Interviewer: The antibody Fv covers a surface of loops, a short stretch of strand and the edge of a helix on a HicB-like antitoxin domain-containing protein from Bradyrhizobium.

The target sequence is: MDVTYYVALPFVIADDGLAAGEAVECLSANAAVMRAEALSRKPGCAGAVAFSRTGDPSSGDFSDAKLIRKFGEVPDDLSTL

The starting antibody is: VH: QVQLQESGPGLVKPSETLSLTCTVSGFSSTGKLDHWVRQAPGKGLEWLGVIDIGGSTNYNTPFTSRLTISVDTSKNQFSLKLSSVTAADTAVYYCARGSKITPEHWGQGTLVTVSS VL: EIVLTQSPDFQSVTPKEKVTITCRASQSVGTLLHWYQQKPDQSPKLLIKHASTLQSGIPSRFSGSGSGTDFTLTINSLEAEDAATYYCQQSRDPQFTFGQGTKLEIK

Folding the sequences together gives this model.
């Protein structure tokens, strides 16, 4: 049984570039977009992304993350989300 | 470890508004969804709704006209308001933090009695 | 609305016996069915997620199985501390519902 999760993920400045901060689960794509924008505006945050993942939480089989929106500075390669 | 604690009046008069606050403490209290569930005395569990950190909500359909769930991230709190209460709303009210598919960490619950 | 019907409503059991509780959904929920334990005067505690995934800190005598409409919670070698009411909950529909509960007592 597949479930779609919506996530806002901030990126913060670290010694060796950008590091992912704490992921935020949201109820919808729009909620994730709004939250990612809000996170990107916080002091200490360089940027954020809103994305979704669909898969079976019982088996752990999930498709690759689908990017919805980017805000600010985020890593060039987001395939490892 | 995350901990949740319900607070609010234990007695509410019919037709008035039931108002509760859940205070969340502990290390992993952000980035998760917050639920309200109730249990009438001697009865089963009834899910009321869920809110995300940005304030988006999903309510159990029978309650949509009376129920408001809100979040105050600056205080690590979320709250419940249920308007126009009757004796049928007498229950233990639980707050819980979890995912979009399960409430996982539960408060201790607080009994609210609706009585004249 | 997805209705969950548990069976039995009540069961008195002897320690060390195997206990089986069932949950039937009015329509398919896939594997999005979860089990909770509620001891007297306590809040519910999540035991099993996604039909069969045992949660951290839960004794291994608890297990779950099923998919679609028919689900089972099993307690192998019942302990006295397992006296509680057990609830199933579905999340296939965003309108979560719980079963009516199964109360276990120890003889």
């Amino acid at each position: 049984m597949d479930v779609t999760y919506y996530v806002a993920l901030p990126f913060v400045i670290a010694d060796d570039g950008l590091a992912a901060g704490e992921a935020v689960e949201c109820l919808s794509a729009n909620a994730a977009v709004m939250r990612a924008e809000a996170l990107s505006r916080k002091p200490g945050c360089a940027g954020a992304v809103a994305f979704s993942r669909t898969g079976d939480p019982s088996s752990g089989d999930f498709s690759d993350a689908k990017l919805i929106r980017k805000f600010g500075e985020v890593p060039d390669d987001l395939s490892t989300l | 470890q995350v901990q949740l604690q319900e607070s609010g009046p234990g007695l509410v008069k019919p037709s008035e508004t039931l108002s509760l606050t859940c205070t969340v403490s502990g290390f992993s209290s952000t980035g998760k969804l917050d639920h309200w569930v109730r249990q009438a005395p001697g009865k089963g569990l009834e899910w009321l709704g869920v809110i995300d950190i940005g304030g988006s909500t999903n309510y159990n359909t029978p309650f949509t006209s009376r129920l408001t769930i809100s979040v105050d991230t600056s205080k690590n709190q979320f709250s419940l308001k249920l308007s126009s209460v009757t004796a049928a709303d007498t229950a233990v009210y639980y707050c819980a933090r979890g995912s979009k598919i399960t409430p996982e960490h539960w408060g201790q619950g607080t009994l609210v009695t609706v009585s004249s | 609305e997805i209705v969950l019907t548990q069976s039995p409503d009540f069961q008195s059991v002897t320690p060390k016996e195997k206990v089986t509780i069932t949950c039937r959904a009015s329509q398919s929920v896939g594997t999005l069915l979860h089990w909770y334990q509620q001891k007297p005067d306590q809040s519910p505690k999540l035991l099993i997620k996604h039909a069969s995934t045992l949660q951290s800190g839960i004794p291994s005598r608890f297990s779950g199985s099923g998919s679609g409409t028919d689900f089972t919670l099993t307690i192998n070698s019942l302990e006295a501390e397992d006296a509680a009411t057990y609830y199933c909950q579905q999340s296939r529909d965003p309108q979560f519902t719980f079963g009516q509960g199964t109360k276990l007592e120890i003889k």

Numbering runs sequentially along each chain, without an antibody scheme. How do the two meet?

Designer: The heavy chain covers target Glu22 to Leu27 and reaches the strand from Val3 to Tyr5, while the light chain lies over Met1, Val3, Pro57 and Ser58. All structures and changes in binding here come from computation, not measurement.

Interviewer: What does heavy-chain I53A, in CDR-H2, do?

Designer: It is predicted to be beneficial and becomes the running best. Isoleucine rests against target Arg35, whereas alanine only grazes Arg35 and Val24. Meanwhile, heavy-chain Ser29 and the backbones of heavy-chain Thr30 and Gly31 gain hydrogen bonds to target Glu22. Less bulk may let neighbouring CDR-H1 settle closer.

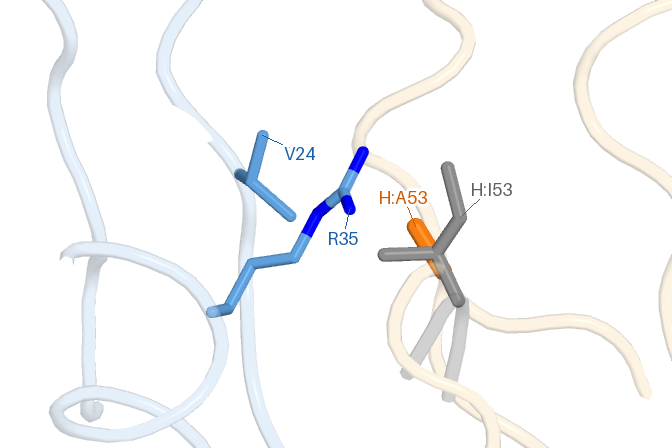
Heavy-chain I53A near target Val24 and Arg35, with the old side chain gray, the new one orange and target residues blue. Throughout, dashed lines are the polar contacts of just the one model drawn; only those that persist from model to model count as bonds in the text.

Interviewer: And heavy-chain T57L, in the same loop?

Designer: The modelled interaction gets weaker. Either side chain only brushes target Leu27, so leucine adds no real packing, and the backbone hydrogen bonds from heavy-chain Thr30 and Gly31 to target Glu22 disappear. Threonine stays.

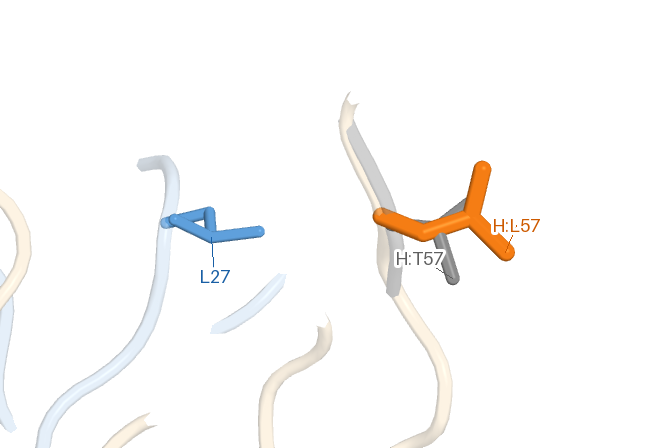
Heavy-chain T57L beside target Leu27.

Interviewer: What about heavy-chain G31M with light-chain H50N?

Designer: The pair is predicted to be deleterious. In CDR-H1, methionine lies against target Ala23 and Glu25, but glycine's backbone hydrogen bonds to Glu22 and Glu25 are lost, as are bonds from its neighbours to Glu22. In CDR-L2, asparagine keeps histidine's contact with target Ser58 but loses Pro57. Either replacement could be responsible.

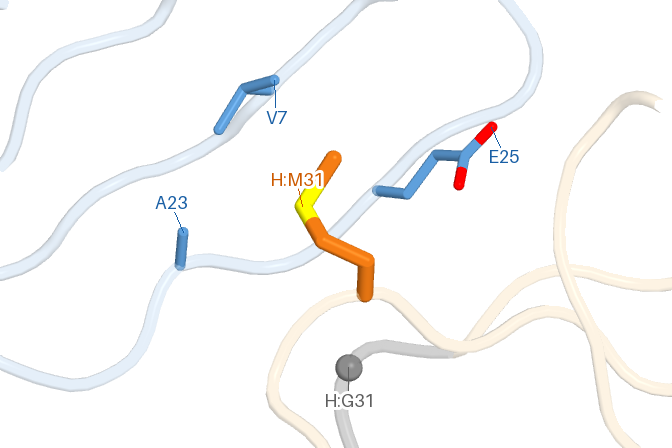
Heavy-chain G31M near target Val7, Ala23 and Glu25, with the old binder laid onto the new pose.

Interviewer: How does heavy-chain G31R/D52V fare?

Designer: It is predicted to be strongly deleterious, with no reliable placement of the antibody. In the running best, heavy-chain Asp52 in CDR-H2 sits against target Cys26 and Leu27 and hydrogen-bonds to the Leu27 backbone. Valine's side chain cannot make that bond, and arginine may crowd glycine's close approach, but their effects cannot be separated.

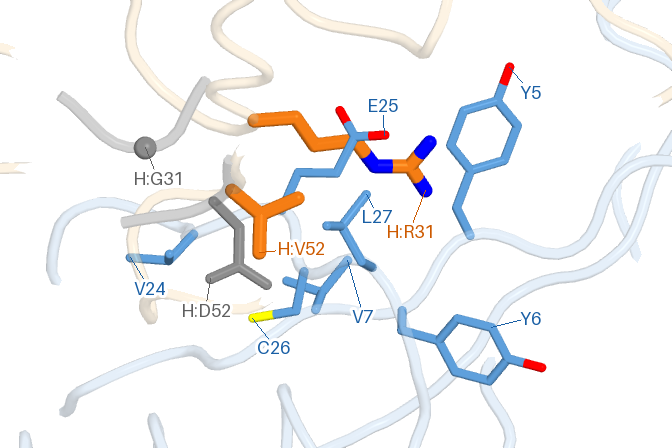
Heavy-chain G31R/D52V overlaid on the earlier pose, near target Tyr5 to Val7 and Val24 to Leu27.

Interviewer: What happens with heavy-chain I101L/P103L, in CDR-H3?

Designer: The modelled interaction gets stronger, and both replacements join I53A in the running best. Heavy-chain Ile101 only skims target Val3, Tyr5 and Pro57, while leucine packs against Val3 and Pro57, perhaps because its branching fits this nonpolar patch better. Neither residue at heavy-chain position 103 has a lasting target contact, though removing proline could alter the loop, so credit belongs to the pair. The gain comes despite heavy-chain Gly31 losing its bond to target Glu22.

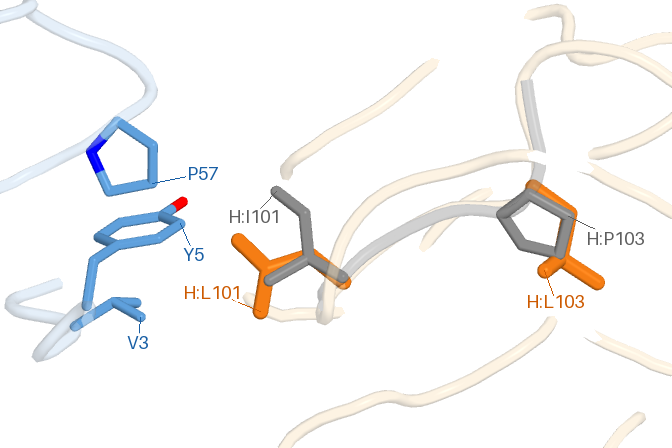
Heavy-chain I101L/P103L with target Val3, Tyr5 and Pro57.

Interviewer: And heavy-chain L33V/S56R?

Designer: The modelled interaction becomes much weaker, and the new contacts are uncertain. Heavy-chain Leu33 in CDR-H1 normally leans on target Glu25 and Leu27, while heavy-chain Ser56 in CDR-H2 just reaches Leu27 and Ala31. Valine may be too short for the first site, or arginine too large for the second.

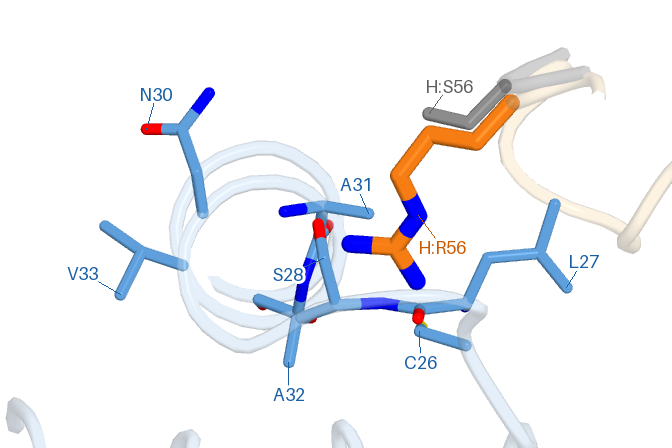
Heavy-chain S56R overlaid on the earlier pose, near target Cys26 to Ser28 and Asn30 to Val33.

Interviewer: What comes of heavy-chain G31K/L33Y?

Designer: This design is predicted to be highly deleterious, and no dependable bound arrangement emerges. In the running best, the glycine lightly touches target Ala23, Val24 and Glu25, and the leucine covers Glu25 and Leu27. Two larger side chains plausibly overfill that space.

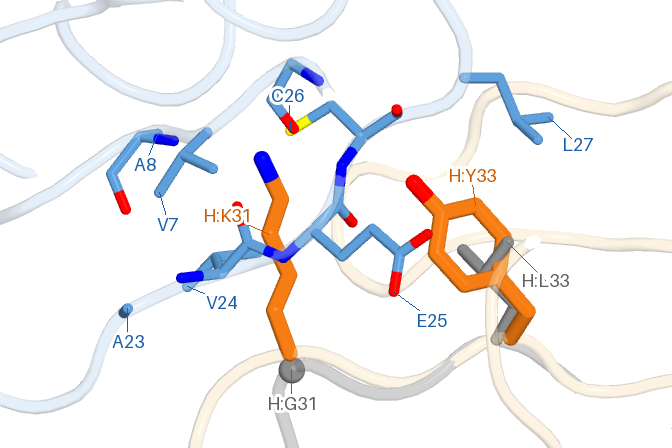
Heavy-chain G31K/L33Y overlaid on the earlier pose, near target Tyr6 to Ala8 and Ala23 to Leu27.

Interviewer: How about heavy-chain D52E?

Designer: The modelled interaction gets far weaker, leaving the antibody's position unresolved. Glutamate keeps the charge but adds a methylene group. That suggests aspartate's packing on target Cys26 and Leu27, and its bond to the Leu27 backbone, depend on exact reach.

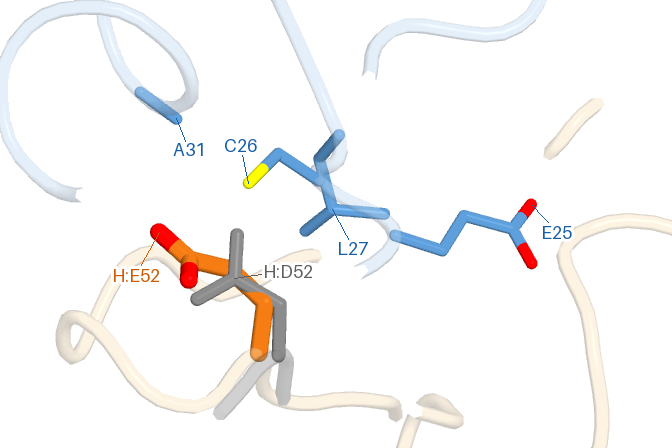
Heavy-chain D52E with target Glu25, Cys26, Leu27 and Ala31.

Interviewer: And heavy-chain L33K/L101D?

Designer: Together they are predicted to be severely deleterious, with no trustworthy pose. One leucine lies against target Glu25 and Leu27, the other against Val3 and Pro57. Both become charged, and burying charge against nonpolar groups is generally costly, although this design cannot apportion the loss.

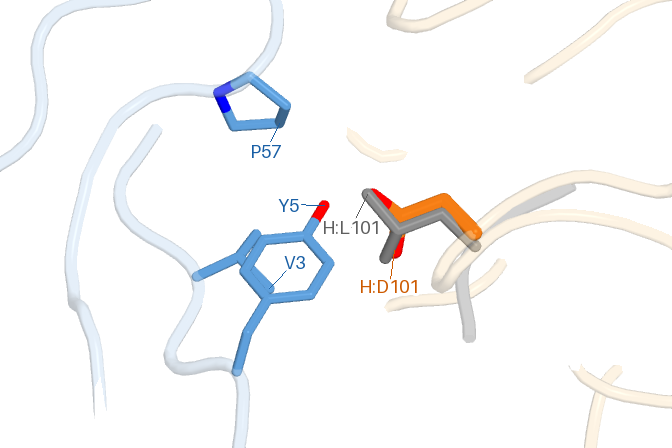
Heavy-chain L101D overlaid on the earlier pose, near target Val3, Tyr5 and Pro57.

Interviewer: What does heavy-chain L101W do?

Designer: It makes the modelled interaction much weaker. Tryptophan keeps leucine's contact with target Val3 and trades Pro57 for Tyr5 and Phe62, but heavy-chain Lys100 loses its packing against target Val3 and Tyr5. The large ring seems to make room at its neighbour's expense.

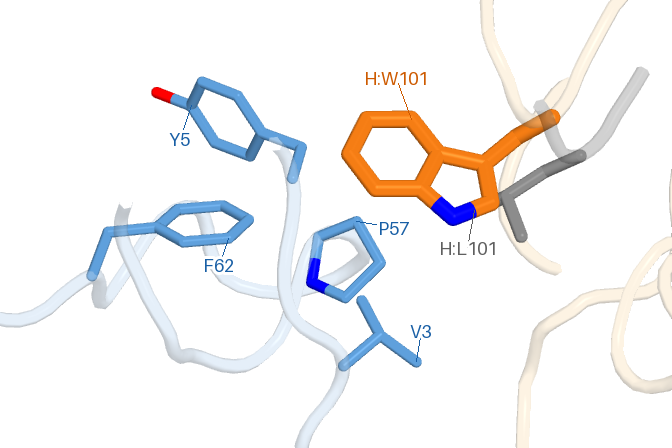
Heavy-chain L101W among target Val3, Tyr5, Pro57 and Phe62.

Interviewer: What about heavy-chain L33K alone?

Designer: It is predicted to be strongly deleterious, and the complex has no well-defined arrangement. Lysine therefore suffices for a large loss without L101D. Although target Glu25 offers an opposite charge nearby, leucine's nonpolar fit against Glu25 and Leu27 appears to matter more.

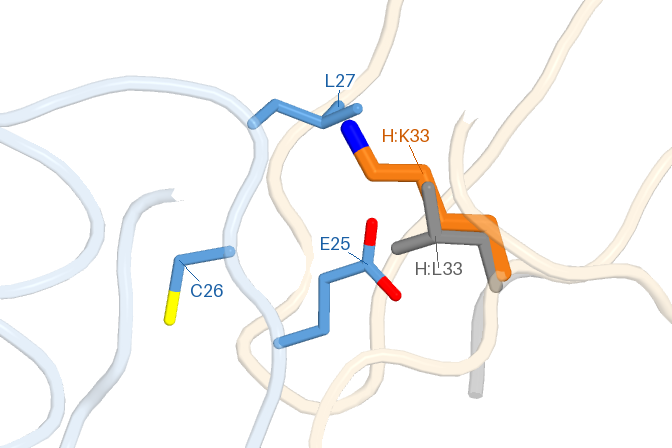
Heavy-chain L33K overlaid on the earlier pose, beside target Glu25, Cys26 and Leu27.

Interviewer: How does heavy-chain L33H/K100L compare with the running best?

Designer: Its modelled interaction is far weaker, and its contacts cannot be assigned reliably. Histidine puts a polar ring where leucine meets target Leu27. Replacing heavy-chain Lys100 removes a side chain that both lies along target Val3 and Tyr5 and hydrogen-bonds to the Thr4 backbone; leucine could supply only packing. Both replacements may contribute.

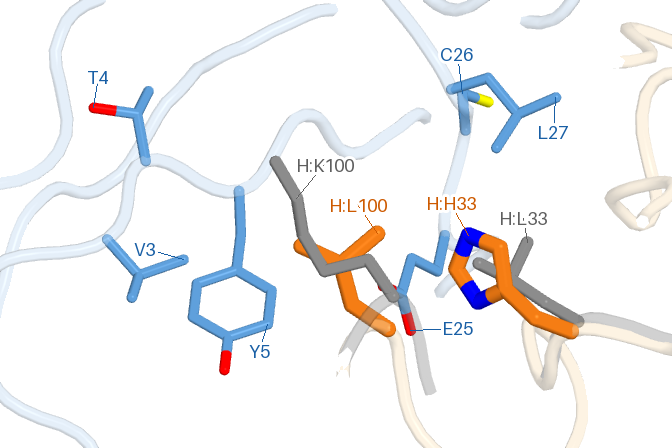
Heavy-chain L33H/K100L overlaid on the earlier pose, near target Val3 to Tyr5 and Glu25 to Leu27.

Interviewer: And heavy-chain S56L?

Designer: That replacement is predicted to be highly deleterious. Serine only grazes target Leu27 and Ala31, while leucine packs against Leu27. The contacts do not explain the loss, but they show that added packing need not help.

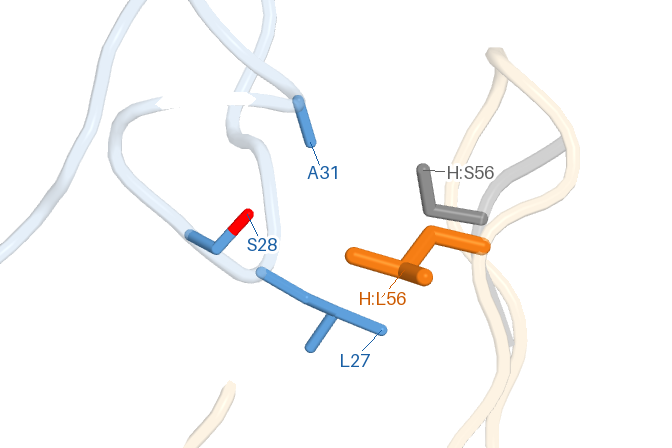
Heavy-chain S56L near target Leu27, Ser28 and Ala31.

Interviewer: What happens with heavy-chain V50E, in CDR-H2?

Designer: The modelled interaction weakens sharply, and no convincing pose remains. Valine sits against target Leu27, so glutamate would probably bring a poorly solvated charge up to that hydrophobic side chain.

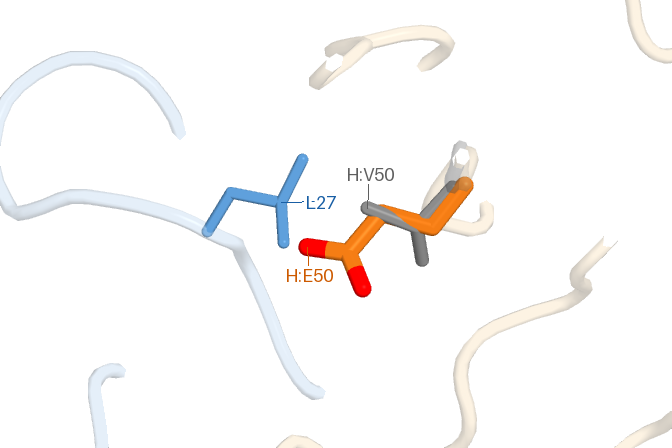
Heavy-chain V50E overlaid on the earlier pose, beside target Leu27.

Interviewer: How about light-chain L32N, in CDR-L1?

Designer: It is predicted to be deleterious, so leucine stays. Leucine packs against target Met1 and Val3, which asparagine scarcely touches. A polar amide is probably a poorer partner for those nonpolar side chains.

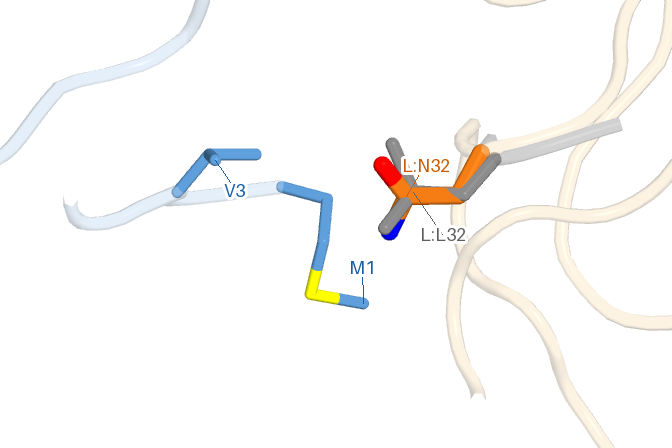
Light-chain L32N with target Met1 and Val3.

Interviewer: And light-chain Q55E, in CDR-L2?

Designer: The modelled interaction gets stronger, and the replacement enters the running best. Neither glutamine nor glutamate holds a steady contact with the target, so direct contacts leave this gain unexplained.

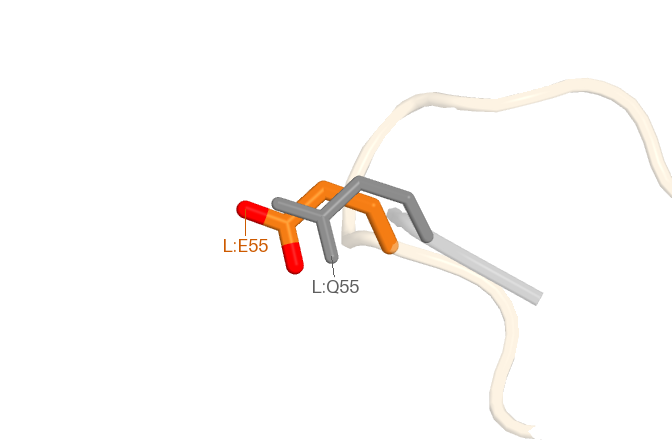
Light-chain Q55E, with no target residue close enough to be drawn.

Interviewer: Which design comes out best overall?

Designer: The one carrying heavy-chain I53A/I101L/P103L and light-chain Q55E. Its predicted interaction is much stronger than the starting antibody's, and its interface is modelled with confidence.

Its sequence is: VH: QVQLQESGPGLVKPSETLSLTCTVSGFSSTGKLDHWVRQAPGKGLEWLGVIDAGGSTNYNTPFTSRLTISVDTSKNQFSLKLSSVTAADTAVYYCARGSKLTLEHWGQGTLVTVSS VL: EIVLTQSPDFQSVTPKEKVTITCRASQSVGTLLHWYQQKPDQSPKLLIKHASTLESGIPSRFSGSGSGTDFTLTINSLEAEDAATYYCQQSRDPQFTFGQGTKLEIK

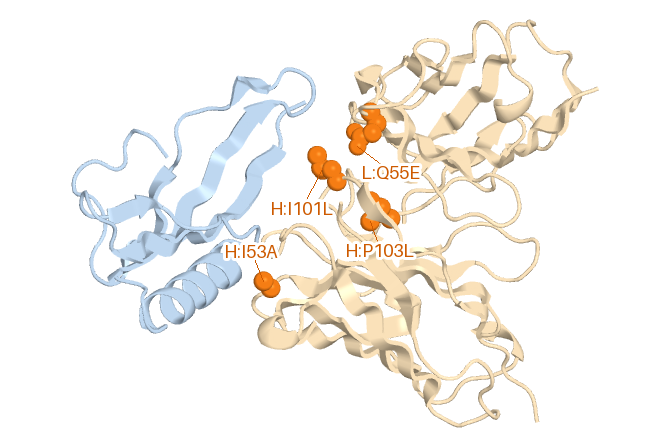
The whole final complex, with the target pale blue, the binder pale orange and side chains that differ from the start as orange spheres.

Interviewer: What does this target want from a binder?

Designer: Around target Glu25 to Leu27, the predictions favor nonpolar heavy-chain Leu33 and Val50, with the short carboxylate of heavy-chain Asp52 reaching the target backbone. Alongside them, heavy-chain Thr30 bonds to target Glu22, and heavy-chain Gly31 meets target Glu25 backbone to backbone. At the target strand and nearby loops, they favor heavy-chain Lys100 for combined packing and hydrogen bonding, plus leucines at heavy-chain 101 and light-chain 32. They also prefer small residues at heavy-chain 53 and 56, and glutamate at light-chain 55.

They disfavor charge or polarity at the nonpolar contacts, a longer acid at heavy-chain 52, leucine at heavy-chain 56 or 57, and tryptophan at heavy-chain 101. Large side chains at heavy-chain 31 also look unfavorable, though that evidence comes only from paired replacements.